# Shaping a nanobody against an ANTAR domain protein

A phenylalanine stands out in the loop at the tail of this target, an aromatic ring just ahead of two charged residues. The target is an ANTAR domain-containing protein from Amycolatopsis thailandensis, possibly just one domain of it, and the binder is a 125-residue nanobody.

Target sequence: MHRPDPSGLIEQAKGMIMLMCTCDAEQAFAALREVSRHTQVTLHDVADVIVASGTRTVLTTVDEDTARRIRREVRLRIFGAFEK

Starting nanobody: QVQLQESGGGLVQAGGSLRLSCAASGRTSSIYVMGWFRQAPGKEREFVAAIILNSGRTKYVDSVKGRFTISRDNSKNTVYLEMNSLKPEDTAVYYCGAAPLTSPRFREPENVSYWGQGTQVTVSS

This is the structural model for those sequences.
Amino acid sequence: MHRPDPSGLIEQAKGMIMLMCTCDAEQAFAALREVSRHTQVTLHDVADVIVASGTRTVLTTVDEDTARRIRREVRLRIFGAFEK
Amino acid sequence: QVQLQESGGGLVQAGGSLRLSCAASGRTSSIYVMGWFRQAPGKEREFVAAIILNSGRTKYVDSVKGRFTISRDNSKNTVYLEMNSLKPEDTAVYYCGAAPLTSPRFREPENVSYWGQGTQVTVSS
Repeated sequence: MHRPDPSGLIEQAKGMIMLMCTCDAEQAFAALREVSRHTQVTLHDVADVIVASGTRTVLTTVDEDTARRIRREVRLRIFGAFEK
Repeated sequence: QVQLQESGGGLVQAGGSLRLSCAASGRTSSIYVMGWFRQAPGKEREFVAAIILNSGRTKYVDSVKGRFTISRDNSKNTVYLEMNSLKPEDTAVYYCGAAPLTSPRFREPENVSYWGQGTQVTVSS
């Protein structure tokens, strides 16, 4: 089983955000940094959770409590700007 | 770093129409969503309408659906609110708001990053 290298995972997550939000790469990267800052985890771990969620794969880099925190911030900060 | 300038408010009879404009300047590349809020005397500022600048997707508060239309002209960094079939209960100060992608729900005023000065809309019977 191959684990994507750290920079490749970040680029995949940026691409997913760009598509889902209709935003540019700079906005997508800023979103990743904000989630990273708020959750106190690396950009790589944030990207890992995002990509795993989009591909329905099991996480291998963070525990479930940390993954839950990251998913909550992603929902709030990346997908929530226009919701409700 | 972002300035919002509203225009187009005024006095109109019930059933009439107004068009509000909001021009953004400064670091506009960071703005993801723009919209309109309103505040009547003695009331909380409330969401009216919003538009995602890149996609053009819109949302409205139920009380204005079918009467108000939000639109944008990205070449001018400007959003518009066309208000038709105006009612006395639409009387308020209308504020333009803007936020980046990372802001939580735009419908909540505390999540808006930049505000205009407000423009008065008064609808008489």

Nothing here was measured in a lab: every structure is computed, and every effect is judged from the modelled interface. Residues are numbered sequentially along each chain, not by an antibody scheme. Mutations fall in the nanobody's binding loops, CDR1 to CDR3, and the residues they touch are always the target's. Each candidate is built from, and compared with, the best design so far, and its mutations carry forward only where stated.

## 1. I52L and N54G

The starting nanobody has no reliable placement on the target. What happens when CDR2 trades Ile52 for leucine and Asn54 for glycine?

Prediction: The candidate ranks far better, and both mutations carry forward. Leu52 lies against the target's Phe82, while Gly54 grazes Thr22. Leucine may fit the ring better, and glycine may ease a turn, but their effects cannot be separated.

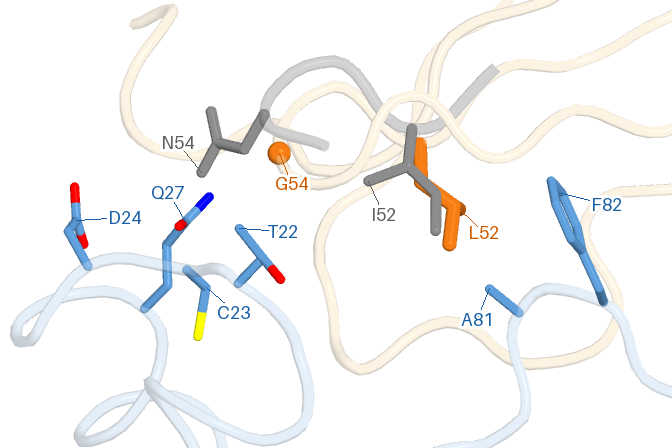
I52L and N54G near target Thr22 and Phe82, with old side chains in gray, new ones in orange and target residues in blue. Dashes in these pictures mark polar contacts in a single prediction; the text counts only contacts that most of the models share.

## 2. Y32M and P104F

Tyr32 in CDR1 rests on Cys21 and hydrogen-bonds to its backbone, and Pro104 in CDR3 meets Leu76. How do methionine and phenylalanine fare?

Prediction: Modelled affinity decreases sharply, leaving no dependable pose. Losing tyrosine's ring or proline's rigidity could be responsible.

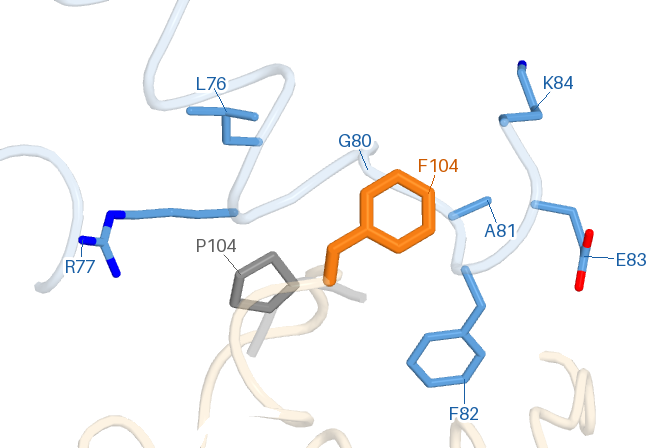
P104F with target Leu76, Arg77 and Gly80 to Lys84.

## 3. S55A and L101I

Ser55 in CDR2 brushes Thr22, while Leu101 in CDR3 nestles among Cys21, Ala31 and Ile78 on the target's helices. What do alanine and isoleucine change?

Prediction: The ranking holds about level, and neither mutation is kept. Ile101 retains Cys21 and Ala31 but exchanges Ile78 for Gln27, and Ala55 still brushes Thr22. Nearby CDR3 contacts shift, and the nanobody's Tyr32 loses its hydrogen bond. A hydrophobic side chain of leucine's size seems acceptable at 101.

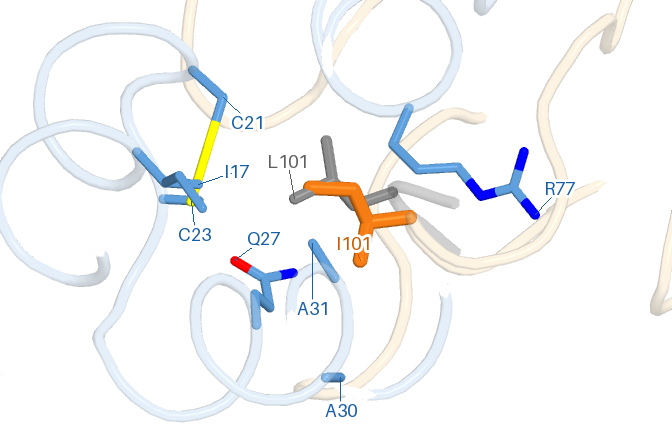
L101I among target Cys21, Cys23, Gln27 and Ala31.

## 4. S103N, R105Y and R107L

In CDR3, Arg105 makes backbone-to-backbone hydrogen bonds with Gly80 and Ala81 and leans on Glu83 and Lys84. Arg107 skims those last two, as Ser103 does Arg77 and Ala81. What if all three change?

Prediction: By the model, binding is far less likely. No clear placement emerges, perhaps because CDR3 no longer lines up with the target's tail.

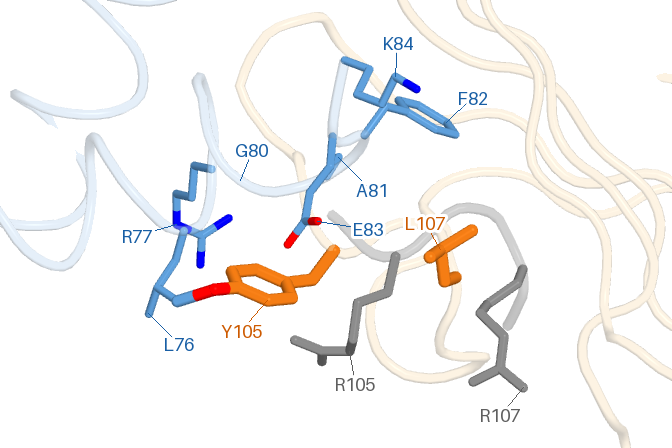
R105Y and R107L beside target Gly80 to Lys84.

## 5. S29Y and L101V

The backbone of Ser29 in CDR1 hydrogen-bonds to Gln27, and Leu101 occupies the hydrophobic patch of Cys21, Ala31 and Ile78. What comes of enlarging the first and shortening the second?

Prediction: The pair ranks far worse, with no trustworthy pose. Valine may not reach across the patch, or tyrosine may crowd CDR1.

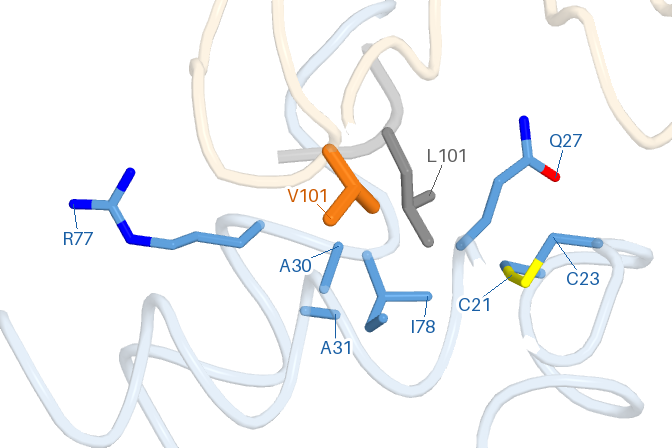
L101V with target Cys21, Ala31 and Ile78.

## 6. I31L, S55Q and P104G

Ile31 in CDR1 bonds through its backbone to Gln27, Ser55 skims Thr22, and Pro104 contacts Leu76. How does the model treat leucine, glutamine and glycine here?

Prediction: Computed affinity decreases. Leu31 keeps its bond, and Gln55 gains hydrogen bonds to the backbone of Met20 and Cys21, but Gly104 hardly reaches Leu76. Elsewhere, nanobody Lys59 gains a bond to Phe82's backbone, while Tyr32 and Arg105 lose theirs to target Cys21 and Gly80. A looser CDR3 may outweigh the gains.

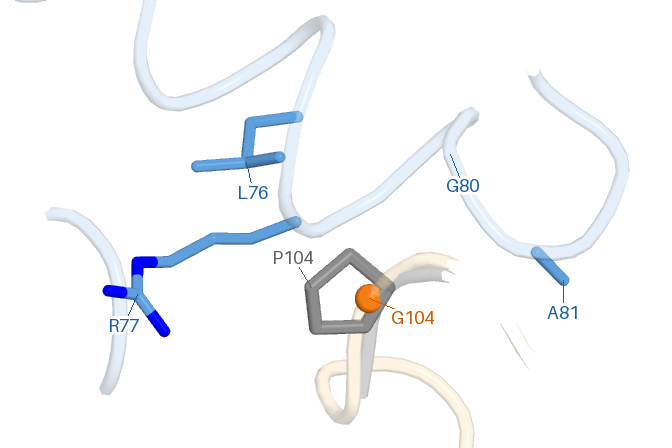
P104G near target Leu76, Arg77, Gly80 and Ala81.

## 7. S55G, T58F and K59R

Within CDR2, Lys59 lies along Phe82, Thr58 only grazes it, and Ser55 is close to Thr22. What follows from changing this trio?

Prediction: The mutations are predicted to diminish binding greatly, and the pose becomes uncertain. Larger groups at 58 and 59 might disturb the fit around the target's ring.

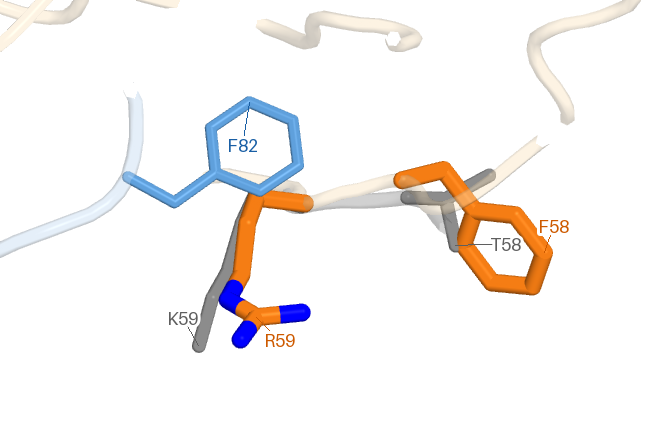
T58F and K59R beside target Phe82.

## 8. V33I and L101W

Val33 in CDR1 lightly touches Phe82, and Leu101 sits in the helical patch. What does extra hydrophobic bulk do?

Prediction: This candidate ranks far worse and cannot be placed reliably. Tryptophan is plausibly too large for the patch, though Ile33 may contribute.

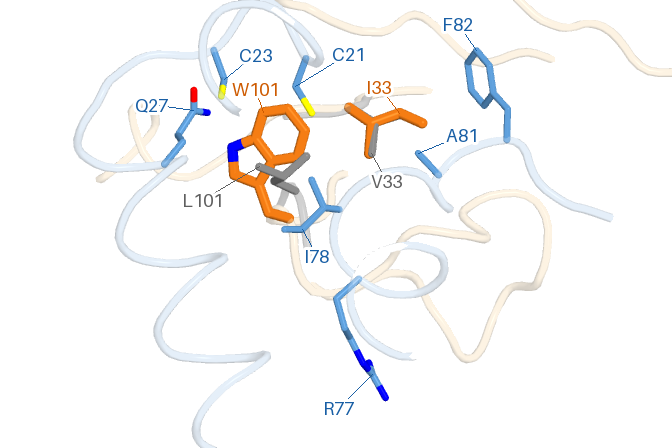
V33I and L101W laid onto the earlier design's pose, with target Cys21, Ile78 and Phe82.

## 9. G54N and L101D

Gly54 grazes Thr22, and Leu101 contacts Cys21, Ala31 and Ile78. What if asparagine returns at 54 while 101 becomes aspartate?

Prediction: Expected affinity falls steeply, and no convincing complex forms. Burying a charge among nonpolar groups is probably costly, and reversing N54G may also matter.

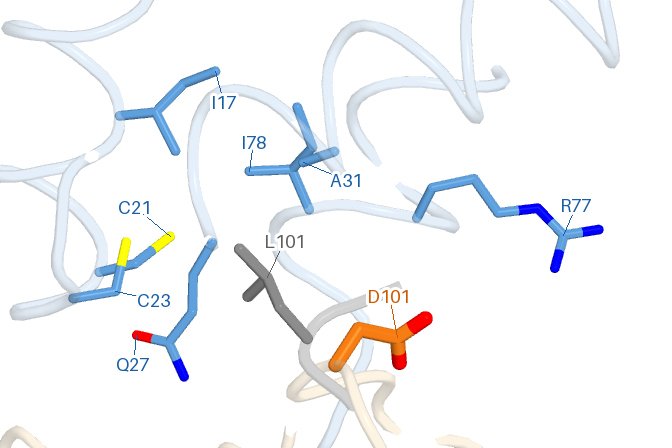
L101D overlaid on the earlier design's pose, near target Cys21, Ala31 and Ile78.

## 10. R105E, F106L and R107K

Arg105 pairs its backbone with Gly80 and Ala81, Phe106 does so with Ala81, and both arginines approach Glu83 and Lys84. How does this CDR3 stretch respond to new side chains?

Prediction: The model finds binding much less likely and offers no firm pose. Backbone bonds depend on loop shape, which these side chains may alter.

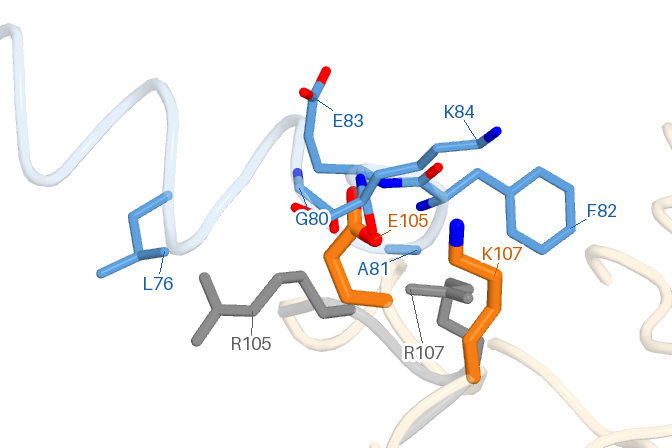
R105E and R107K set onto the earlier design's pose, along target Gly80 to Lys84.

## 11. S29A, L101Q and R105K

Ser29 bonds to Gln27, Leu101 fills the hydrophobic patch, and Arg105 follows the target's tail. Where do alanine, glutamine and lysine leave the design?

Prediction: It ranks far worse, its placement unresolved. A polar amide in the patch is a reasonable suspect, although it is not tested alone.

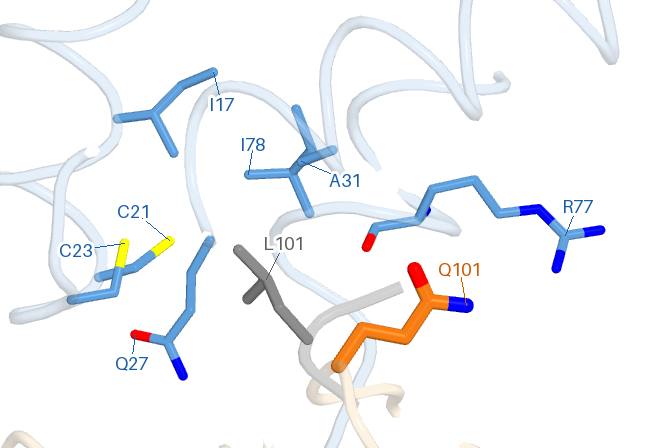
L101Q superimposed on the earlier design's pose, with target Cys21, Ala31 and Ile78.

## 12. S55T, L101A and T102K

Thr102 rests against Ala31 and Glu34, next to Leu101 in the patch, and Ser55 brushes Thr22. What results from threonine at 55, alanine at 101 and lysine at 102?

Prediction: Modelled affinity drops a long way, with no reliable pose. Alanine probably leaves the patch underfilled, and lysine may be too long for its spot.

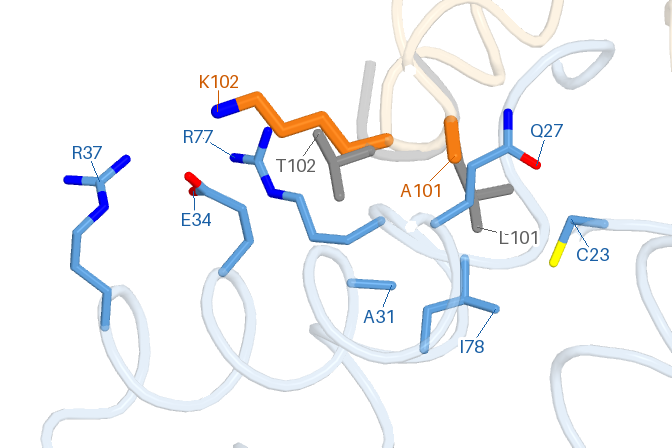
L101A and T102K laid onto the earlier design's pose, near target Ala31, Glu34 and Ile78.

## 13. I31L, G54R and R57E

Ile31 bonds to Gln27, Gly54 skims Thr22, and Arg57 in CDR2 lies against Phe82. What is the effect of a leucine swap plus rearranged charges?

Prediction: Together they are expected to diminish binding severely, and the pose is lost. Since Leu31 kept its bond in candidate 6, crowding at 54 or an acid beside the ring seems the likelier cause.

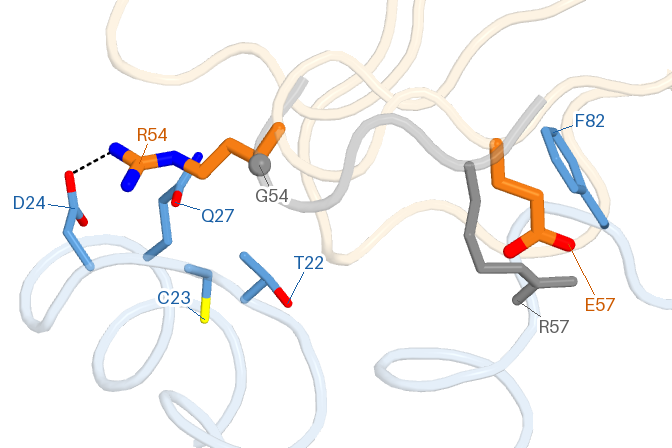
G54R and R57E with target Thr22, Asp24 and Phe82.

## 14. S29Y, L52Q and G54A

Ser29 bonds to Gln27, Leu52 presses on Phe82, and Gly54 borders Thr22. How do tyrosine, glutamine and alanine compare?

Prediction: They rank far worse, without a credible placement. Glutamine may be a poor partner for the ring, but either other mutation could share the blame.

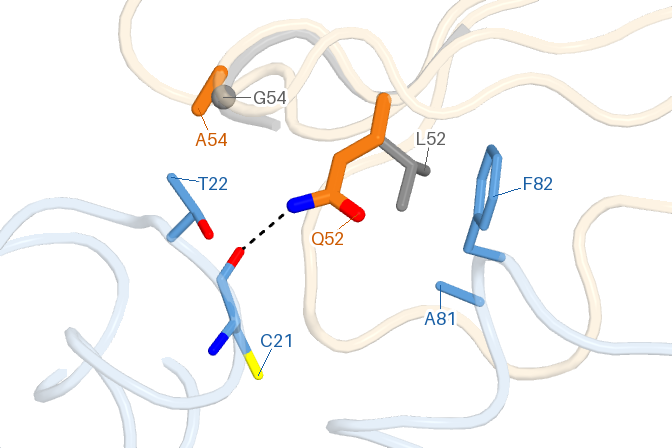
L52Q and G54A near target Thr22 and Phe82.

## 15. S29L, S55F and L101E

Ser29 and Ser55 lie by Gln27 and Thr22, with Leu101 in the helical patch. What if both serines turn hydrophobic and the leucine turns acidic?

Prediction: Binding becomes far less likely in the model, which settles on no pose. As with aspartate, a charge at 101 probably suits the patch poorly.

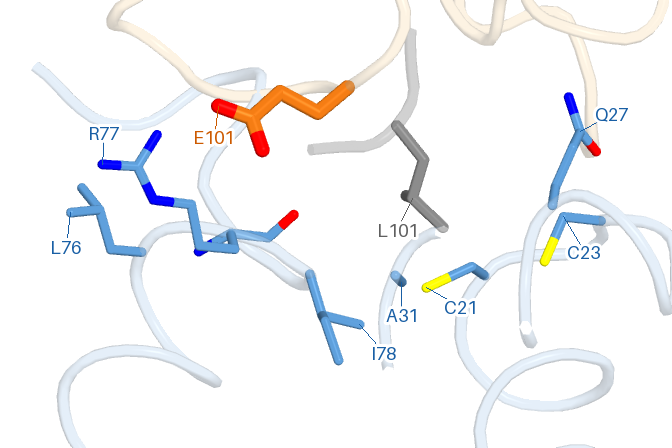
L101E placed on the earlier design's pose, among target Cys21, Ala31 and Ile78.

## 16. P104I and R105Y

Pro104 touches Leu76, and Arg105 runs along Gly80, Ala81, Glu83 and Lys84. What do isoleucine and tyrosine bring?

Prediction: There is a large decrease in predicted affinity, and the pose is undetermined. Every candidate replacing Pro104 has ranked lower, suggesting that it shapes CDR3, though Tyr105 also appeared in candidate 4.

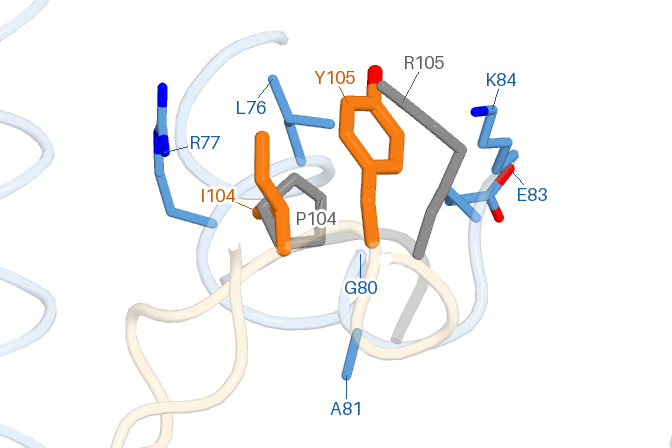
P104I and R105Y beside target Leu76, Arg77, Glu83 and Lys84.

## 17. Y32V and V33L

Tyr32 sits on Cys21 and bonds to its backbone, while Val33 just reaches Phe82. What happens when the first shrinks and the second grows?

Prediction: The design ranks far worse and has no secure placement. As in candidate 2, losing the aromatic ring may be the cause.

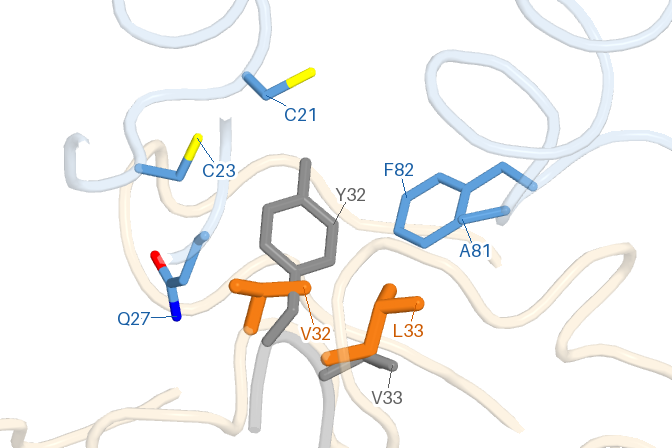
Y32V and V33L with target Cys21 and Phe82.

## 18. S55N, T58I and T102G

Ser55 grazes Thr22, Thr58 grazes Phe82, and Thr102 leans on Ala31 and Glu34. How do asparagine, isoleucine and glycine fare?

Prediction: The mutations are predicted to boost binding greatly, and all three carry forward. Gly102 hydrogen-bonds to Arg77, including backbone to backbone, while Asn55 and Ile58 make only glancing contact. In the nanobody, Leu101 gains contact with target Cys23, Pro104 with Arg77 and Arg105 with Leu76, though Tyr32 loses its hydrogen bond. Glycine may let CDR3 settle closer to the helix, but no candidate isolates it.

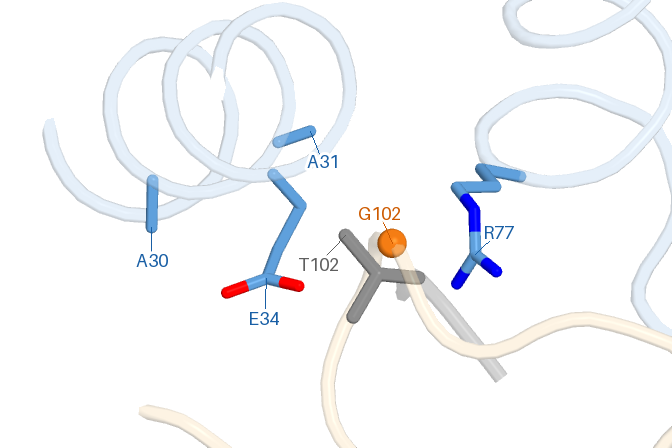
T102G near target Ala31, Glu34 and Arg77.

## 19. R57I, R105S and R107Y

In the best design so far, Arg57 rests on Phe82, and Arg105 touches Leu76, Glu83 and Lys84 while pairing with Gly80's backbone. Arg107 bonds to Phe82's backbone and lies against the similarly charged Lys84. What if all three arginines go?

Prediction: Modelled affinity increases, and the mutations are kept. Ile57 stays on Phe82, Ser105 hydrogen-bonds to Glu83's backbone, and Tyr107 covers Phe82, Glu83 and Lys84. Nanobody Val33 closes onto Phe82, while Pro104 leaves Leu76. Less repulsion from Lys84 and a snugger fit around the ring may both help. Removing charge is unlikely to be enough, since candidate 4 did that too.

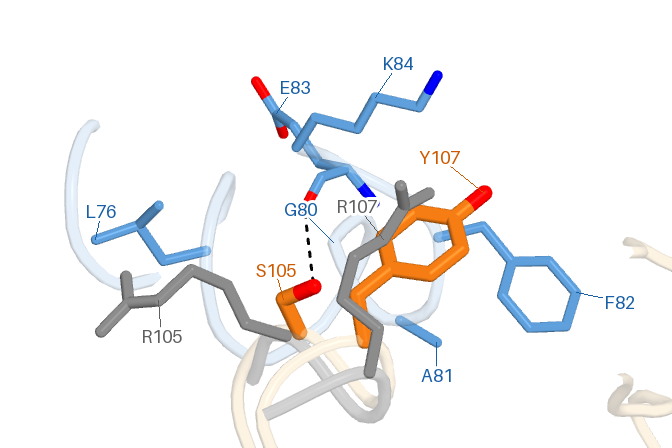
R105S and R107Y beside target Phe82, Glu83 and Lys84.

## The final design

Candidate 19 is the best overall, ranking far better than the start, with a confidently predicted interface. It carries I52L, N54G, S55N, R57I, T58I, T102G, R105S and R107Y.

Final nanobody: QVQLQESGGGLVQAGGSLRLSCAASGRTSSIYVMGWFRQAPGKEREFVAAILLGNGIIKYVDSVKGRFTISRDNSKNTVYLEMNSLKPEDTAVYYCGAAPLGSPSFYEPENVSYWGQGTQVTVSS

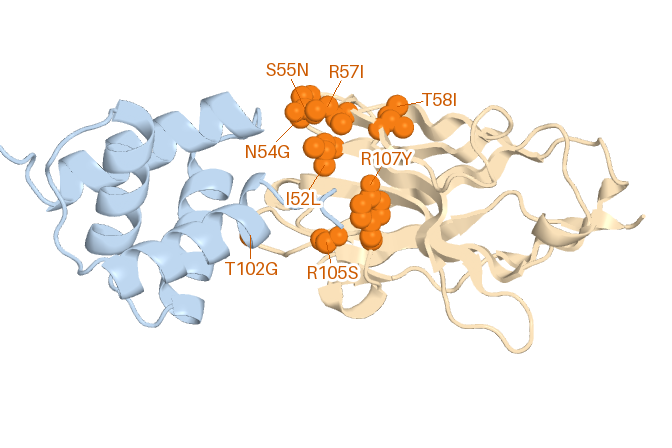
The whole final complex, with the target pale blue, the nanobody pale orange and side chains that differ from the start as orange spheres.

## What this target wants from a binder

The predictions favor a largely nonpolar cradle for the target's Phe82, formed by nanobody Val33, Ala50, Leu52, Ile57, Lys59 and Tyr107. They also favor a leucine-sized hydrophobic side chain at 101, facing target Cys21, Cys23, Ala31 and Ile78. Beside that patch, nanobody Tyr32 covers Cys21, Asn55 meets Thr22, and Ile31's backbone bonds to Gln27.

In CDR3, the preferred design has glycine at 102 bonding to target Arg77 and proline at 104 resting against it. Serine at 105 and the backbone of Phe106 hydrogen-bond to the backbone of the target's tail, with an uncharged aromatic ring at 107 next to Lys84.

The predictions argue against charged, polar, undersized or very bulky residues at 101, against replacing Tyr32, Gly54 or Pro104, and against glutamine at 52 or glutamate at 57. Because every candidate combined mutations, each of these single-position preferences remains an inference.